The target was a nucleotidyltransferase domain-containing protein from Clostridia.

Target sequence: MPYNVKIELENLLKEINQVSDVNFIYLFGSYAYGNPNEDSDLDICIVTNDKSKRKIEIMKLIRKSISKVATMPVDLLVYYSDEFNERAKLECTMEHEILLQGVKLYG

The starting design, a helical minibinder of 94 residues: MSEFERLEAAVAFAVRAAEGASPSAEAVADRVERIARERGVSLKQGFEALMYVSSIEARRTEDPEFRRLLREIVREGERRGLGAHRAKWERERQ

The site spanned helices, strands and loops of the target. Its nonpolar residues included Ile56, Met59, Leu77 and Met94, alongside the basic Arg54, Lys60 and Arg63 and the acidic Asp43, Asp75 and Glu97. The binder faced it mainly with helices 3 and 4. All structures and binding effects were predicted by computer, and none was measured. Each variant was made from the best design so far, called the parent, and compared with it.

## Variant 1: L82Q

L82Q in the binder produced looser predicted binding than the parent and was not kept. Leu82, in helix 4, had only grazed the target's Leu77 and Tyr79, and the glutamine variant could not be placed with confidence. Such light contact did not explain the loss, though leucine may have helped support the binder's own fold.

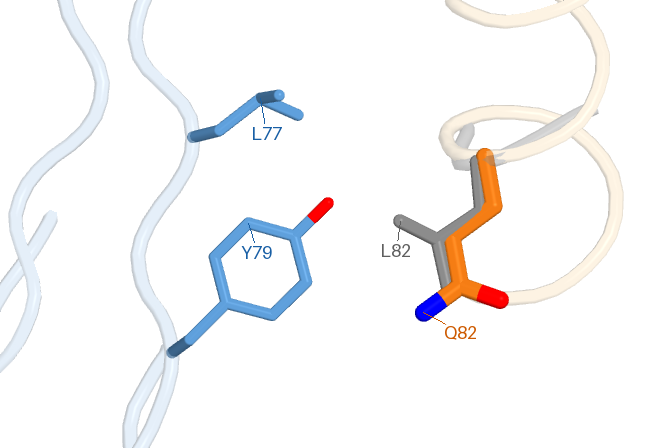
Binder mutation L82Q near target Leu77 and Tyr79, with the old side chain gray, the new one orange and the target's residues blue. These views use one predicted model apiece and draw its polar contacts as dashes; the description keeps to bonds found in a majority of the models.

## Variant 2: E48Q

The predicted outcome for E48Q was a large loss, and the parent stayed. Glu48, in binder helix 3, had rested against the target's Met59 and Arg63 and formed a salt bridge with the arginine. With glutamine, no reliable binding mode emerged. Since glutamine is similar in size but neutral, the negative charge was probably what mattered.

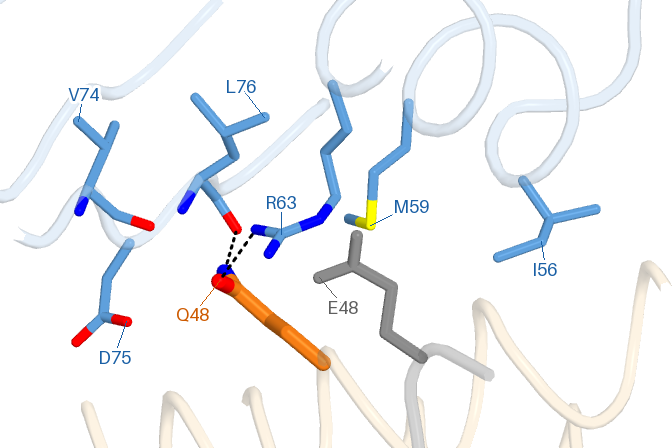
Binder mutation E48Q, with target residues including Met59 and Arg63.

## Variant 3: G81F

With G81F, binding was expected to be far better, and this variant became the parent. Gly81, in binder helix 4, had made no steady contact with the target, whereas phenylalanine lay against the target's Met59 and Leu77. The ring presumably filled a gap over these nonpolar side chains, and replacing a flexible glycine may also have steadied the helix. The gain came even though binder Arg71 now sat near the similarly charged target Arg54.

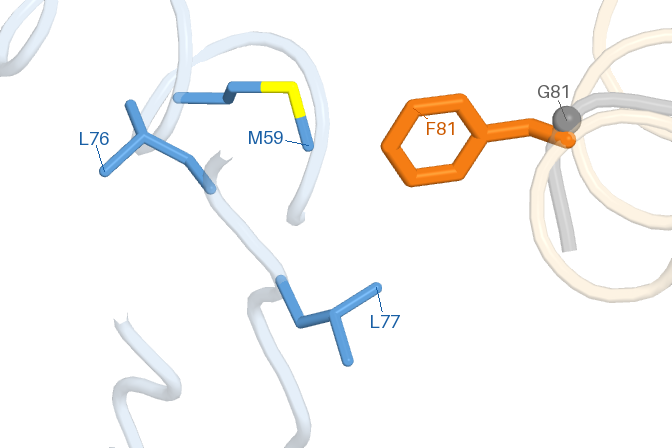
Binder mutation G81F, with target Met59, Leu76 and Leu77.

## Variant 4: R59K

R59K gave predicted binding about equivalent to the parent's and was not carried forward. Arg59, in binder helix 3, had only brushed the target's Glu57 in this parent, while lysine formed a salt bridge with it. The new pairing may have gained little over the contacts both charges could make with water.

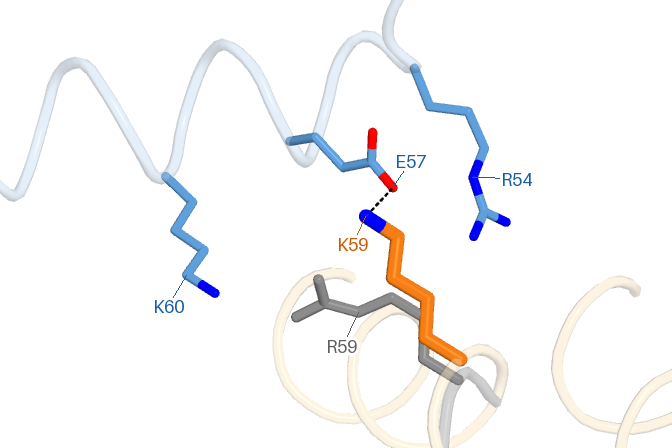
Binder mutation R59K, with target Arg54, Glu57 and Lys60.

## Variant 5: L82P

For L82P, the computed result was a large loss, and the mutation was dropped. Binder Leu82 still had only glancing contact with the target's Leu77 and Tyr79, and the proline variant's position on the target was uncertain. Proline lacks the backbone hydrogen that a helix uses for hydrogen bonding, so it probably distorted helix 4 right beside Phe81.

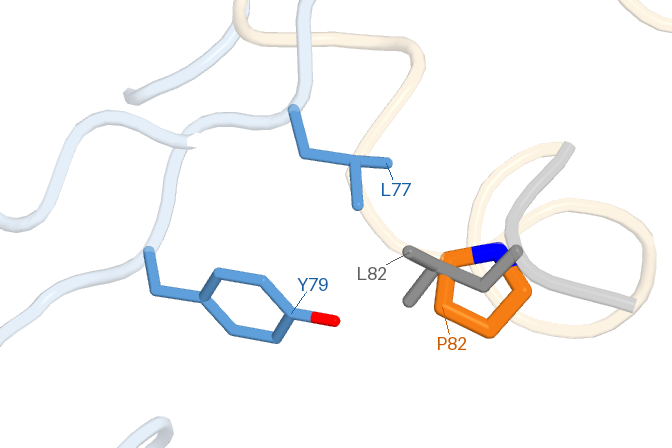
Binder mutation L82P, laid onto the parent's pose, with target Leu77 and Tyr79.

## Variant 6: M51I

With M51I, binding was predicted to be comparable, so methionine stayed. Both side chains at this position in binder helix 3 rested on the target's Ile56, suggesting that either aliphatic shape would serve.

Elsewhere, binder Phe4 met target Arg63 and binder Ser42 hydrogen-bonded to target Asp75, while binder Glu78 lost its salt bridge to target Lys55. The binder's Arg59 also replaced its Arg71 near target Arg54. Together these shifts had no clear effect.

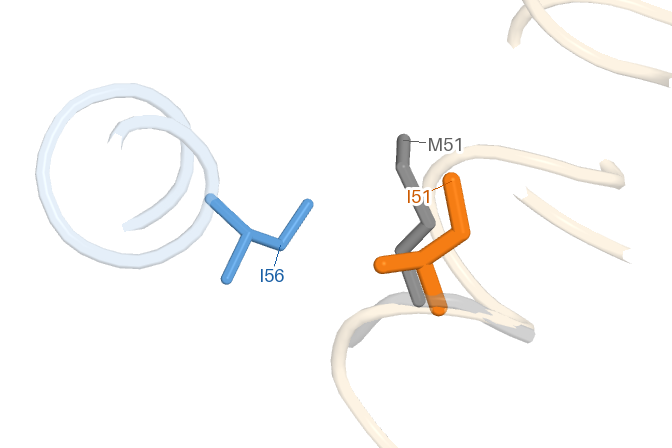
Binder mutation M51I, with target Ile56.

## Variant 7: Y52A

Y52A produced much the same modelled binding as the parent and was not kept. Tyr52, in binder helix 3, had leaned on the target's Lys60, and alanine contacted both that lysine and target Ile56. A methyl group apparently sufficed this close to the target, with the ring adding little.

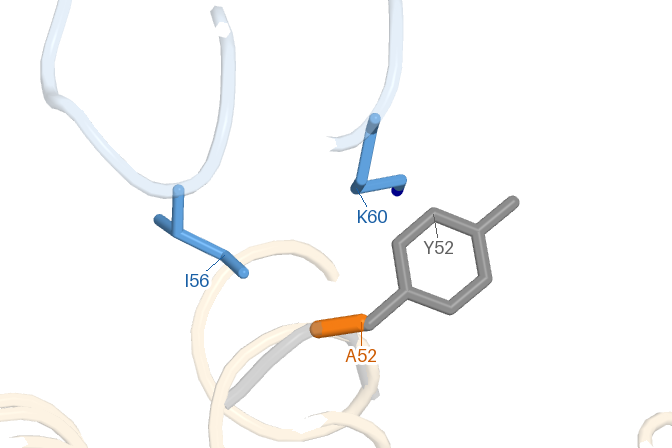
Binder mutation Y52A, with target Ile56 and Lys60.

## Variant 8: M51F

The predicted outcome for M51F was a heavy loss, leaving the parent in place. Binder Met51 had sat against the target's Ile56, but phenylalanine yielded no dependable model of the complex. Given that isoleucine had been tolerated, the likely problem was shape: a broad, rigid ring may not have fitted the space.

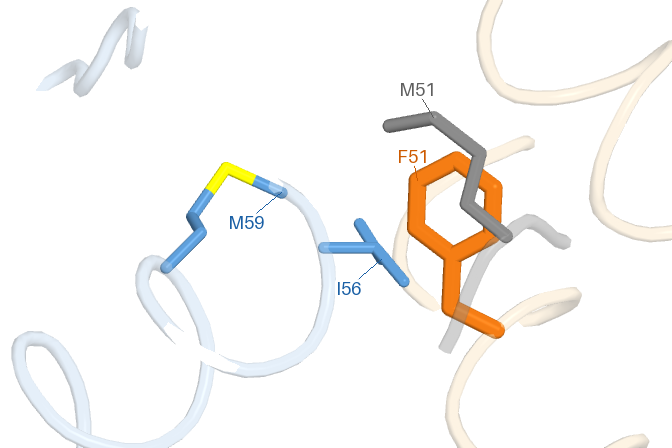
Binder mutation M51F, with target Ile56 and Met59.

## Variant 9: W89S

With W89S, binding was expected to be far poorer, and tryptophan was retained. Trp89, in binder helix 4, had covered the target's Cys92, Thr93, Met94 and Glu97 and hydrogen-bonded to the glutamate. The serine variant could not be positioned reliably. So small a side chain probably left this end of the helix without an anchor.

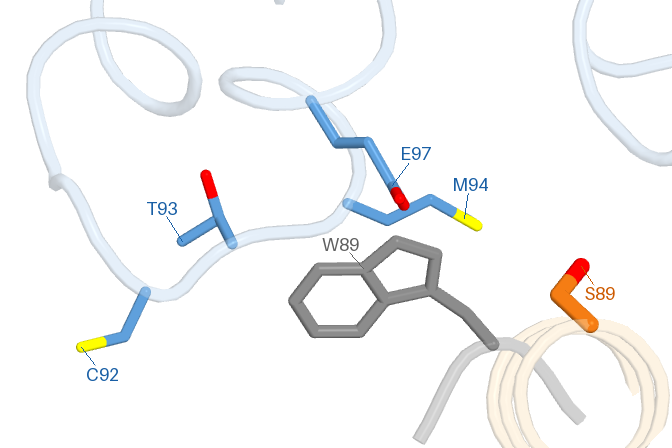
Binder mutation W89S, with target Cys92, Thr93, Met94 and Glu97.

## Variant 10: E78D

E78D led to looser predicted binding than the parent and was set aside. Glu78, in binder helix 4, had formed a salt bridge with the target's Lys55. Aspartate kept that bridge but also lay close to the target's Glu83. Repulsion between the acids, or aspartate's lower tendency to form helices, may have outweighed a new contact between binder Leu82 and target Tyr79.

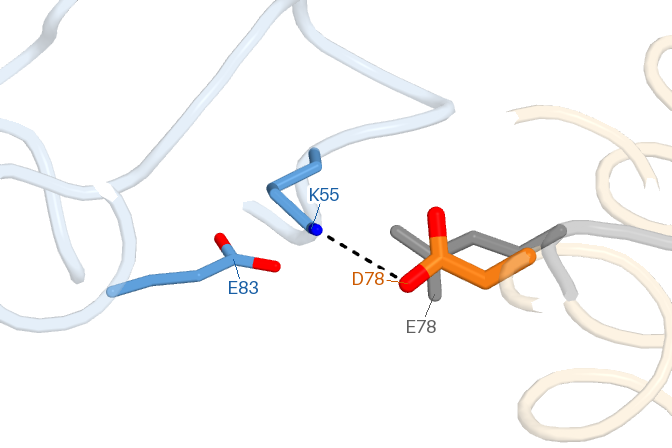
Binder mutation E78D, with target Lys55 and Glu83.

## Variant 11: Y52S

Against the parent, the computed outcome for Y52S was a wash, and tyrosine remained. Serine at binder position 52 touched the target's Lys60, as tyrosine had. Together with the alanine variant, this suggested that the position needed neither bulk nor an aromatic ring.

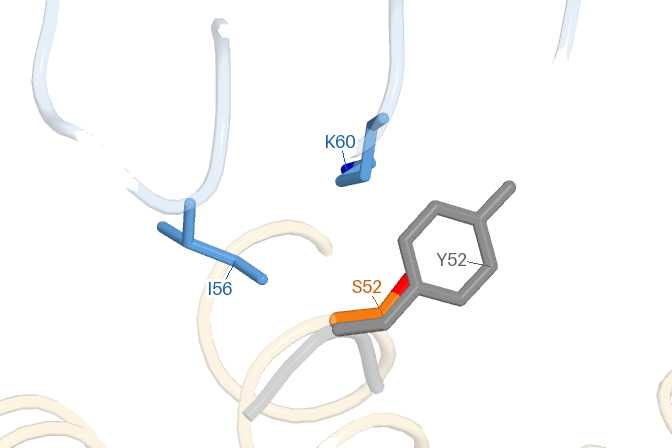
Binder mutation Y52S, with target Ile56 and Lys60.

## Variant 12: W89Y

With W89Y, binding was predicted to be poorer, and the parent stood. Tyrosine kept the binder's contact with target Met94 and Glu97, but lost tryptophan's reach to Cys92 and Thr93 and its hydrogen bond to Glu97. The smaller ring seemed a partial substitute, consistent with a milder loss than serine's.

Elsewhere, binder Phe4 replaced Glu48 in packing against target Arg63, and binder Ser42 hydrogen-bonded to target Asp75. Binder Glu78 lost its bridge to target Lys55, and binder Arg71 moved away from target Arg54.

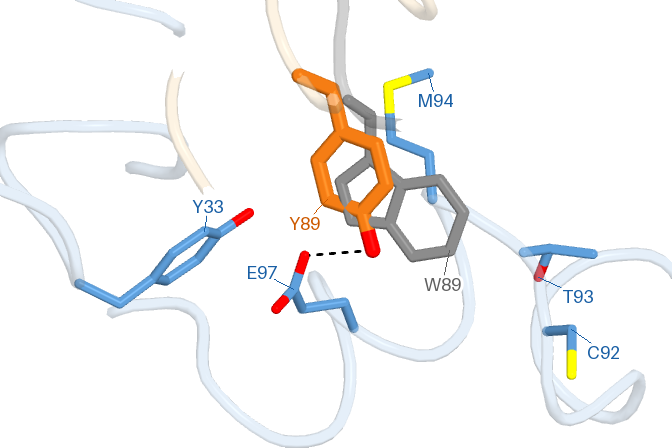
Binder mutation W89Y, with target residues including Cys92, Thr93, Met94 and Glu97.

## Variant 13: V74E

V74E produced tighter predicted binding and joined G81F in the new parent. Val74, in binder helix 4, had had no lasting contact with the target. Glutamate formed a salt bridge with target Arg54, probably helping by placing a negative charge where binder Arg71 presented a positive one.

Binder Ser55 and Ser42 also gained hydrogen bonds to target Arg54 and Asp75, respectively. Binder Phe4 took over from Glu48 in packing against target Arg63, and the bridge from binder Glu78 to target Lys55 was lost.

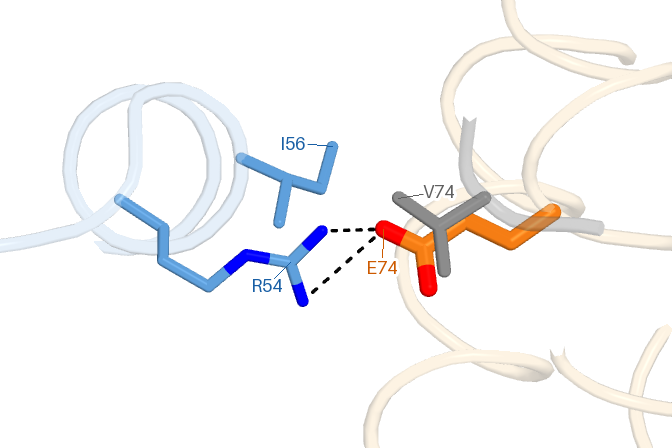
Binder mutation V74E, with target Arg54 and Ile56.

## Variant 14: K44V

The modelled outcome for K44V was a gain, and the mutation was carried forward. Lys44, in binder helix 3, had formed salt bridges with the target's Asp43 and Asp75, while valine kept only the packing against Asp75. Binder Lys88 now bridged to that aspartate, and binder Ser42 hydrogen-bonded to target Asp41.

A compact side chain may have let these neighbours settle against the acidic patch. The contacts explained the gain only partly, since binder Glu92 also approached the like-charged target Asp43 and binder Phe81 lost contact with target Leu77, although binder Arg59 did move clear of target Arg54.

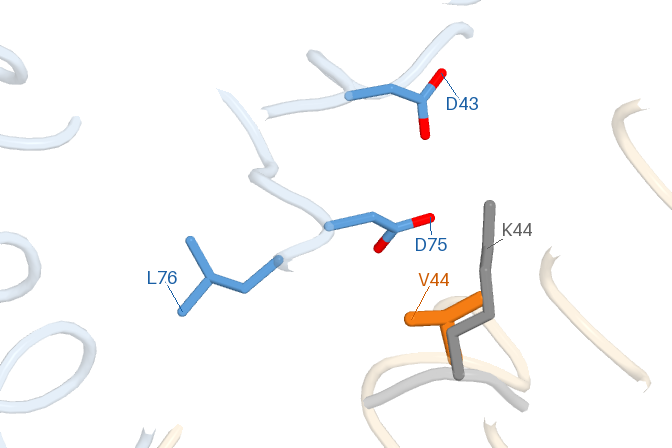
Binder mutation K44V, with target Asp43, Asp75 and Leu76.

## Variant 15: R93N

With R93N, binding was expected to be comparable, and the parent was unchanged. Arg93, at the end of binder helix 4, had scarcely reached the target's Glu97, whereas asparagine hydrogen-bonded to it. Chain ends tend to be mobile and exposed, which may have limited the value of that bond.

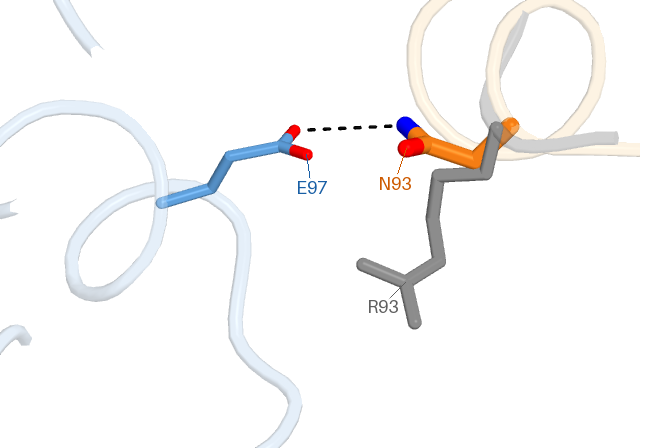
Binder mutation R93N, with target Glu97.

## Variant 16: V44L

V44L gave looser computed binding than the parent, so valine stayed. Leucine still lay against the target's Asp75, but the hydrogen bonds from binder Ser42 to target Asp41 and from binder Gln45 to target Asp75 disappeared. The longer side chain may have held this part of the binder off the surface, a reading that also fitted valine's advantage over lysine.

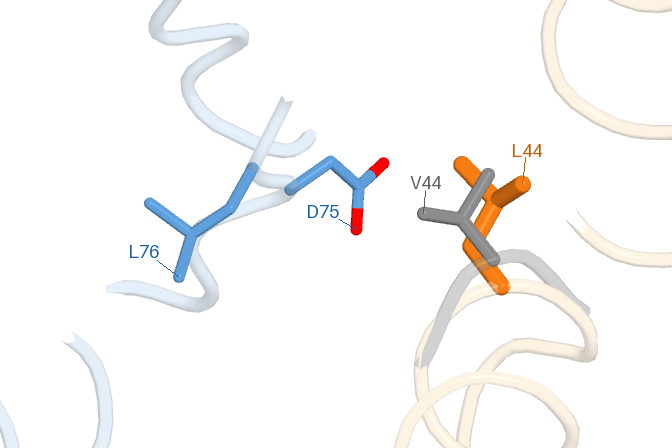
Binder mutation V44L, with target Asp75 and Leu76.

## Variant 17: I56Q

For I56Q in the binder, the predicted result was a wash, and the mutation was not kept. The binder's Ile56, in helix 3, had made marginal contact with target Lys60. Glutamine hydrogen-bonded to that lysine, but binder Ser42 lost its bond to target Asp41, and the changes may have offset each other.

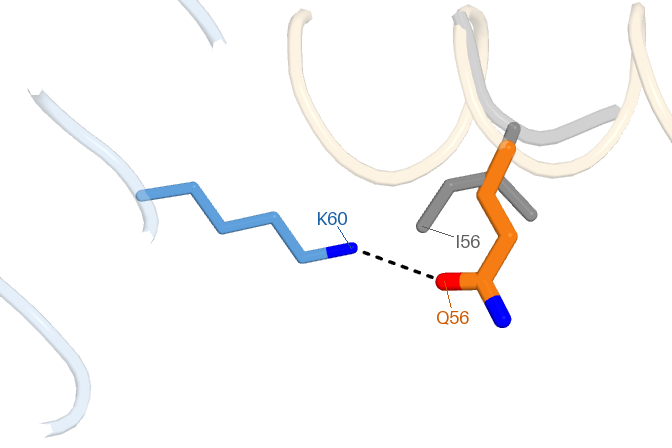
Binder mutation I56Q, with target Lys60.

## Variant 18: Q45M

With Q45M, binding was predicted to be similar to the parent's, and glutamine remained. Gln45, in binder helix 3, had hydrogen-bonded to the target's Asp75, while methionine lay against target Arg63 instead. A polar contact was apparently traded for packing of about equal worth.

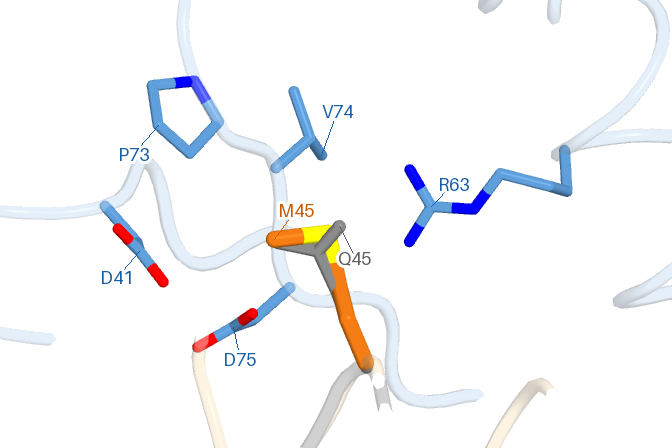
Binder mutation Q45M, with target residues including Arg63 and Asp75.

## The final design

The best design carried G81F, V74E and K44V. It was predicted to bind far better than the starting design, and its interface was modelled with confidence.

Final sequence: MSEFERLEAAVAFAVRAAEGASPSAEAVADRVERIARERGVSLVQGFEALMYVSSIEARRTEDPEFRRLLREIEREGERRFLGAHRAKWERERQ

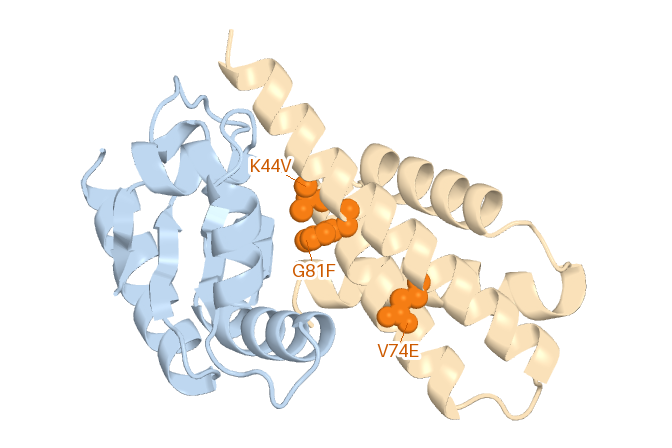
The whole final complex, with the target pale blue, the binder pale orange and the side chains changed by K44V, V74E and G81F as orange spheres.

## What the target wants from a binder

The predictions favored well-fitted nonpolar side chains over the target's hydrophobic surface. In the binder, these were phenylalanine at 81 against target Met59, methionine or isoleucine at 51 against target Ile56, and tryptophan at 89 across target Thr93, Met94 and Glu97. Opposite the target's arginines they favored glutamates, with binder Glu48 paired to Arg63 and binder Glu74 to Arg54. Beside target Asp75, a compact valine at binder position 44 did better than lysine or leucine. Binder His85 and Lys88 also contacted that region but were never varied.

The predictions argued against neutralizing binder Glu48, shrinking Trp89, shortening Glu78 to aspartate, putting phenylalanine at 51, or replacing Leu82 with glutamine or, especially, proline. Binder positions 45, 52, 56, 59 and 93 tolerated the mutations tried, and a new hydrogen bond or salt bridge at the last three brought no clear predicted benefit.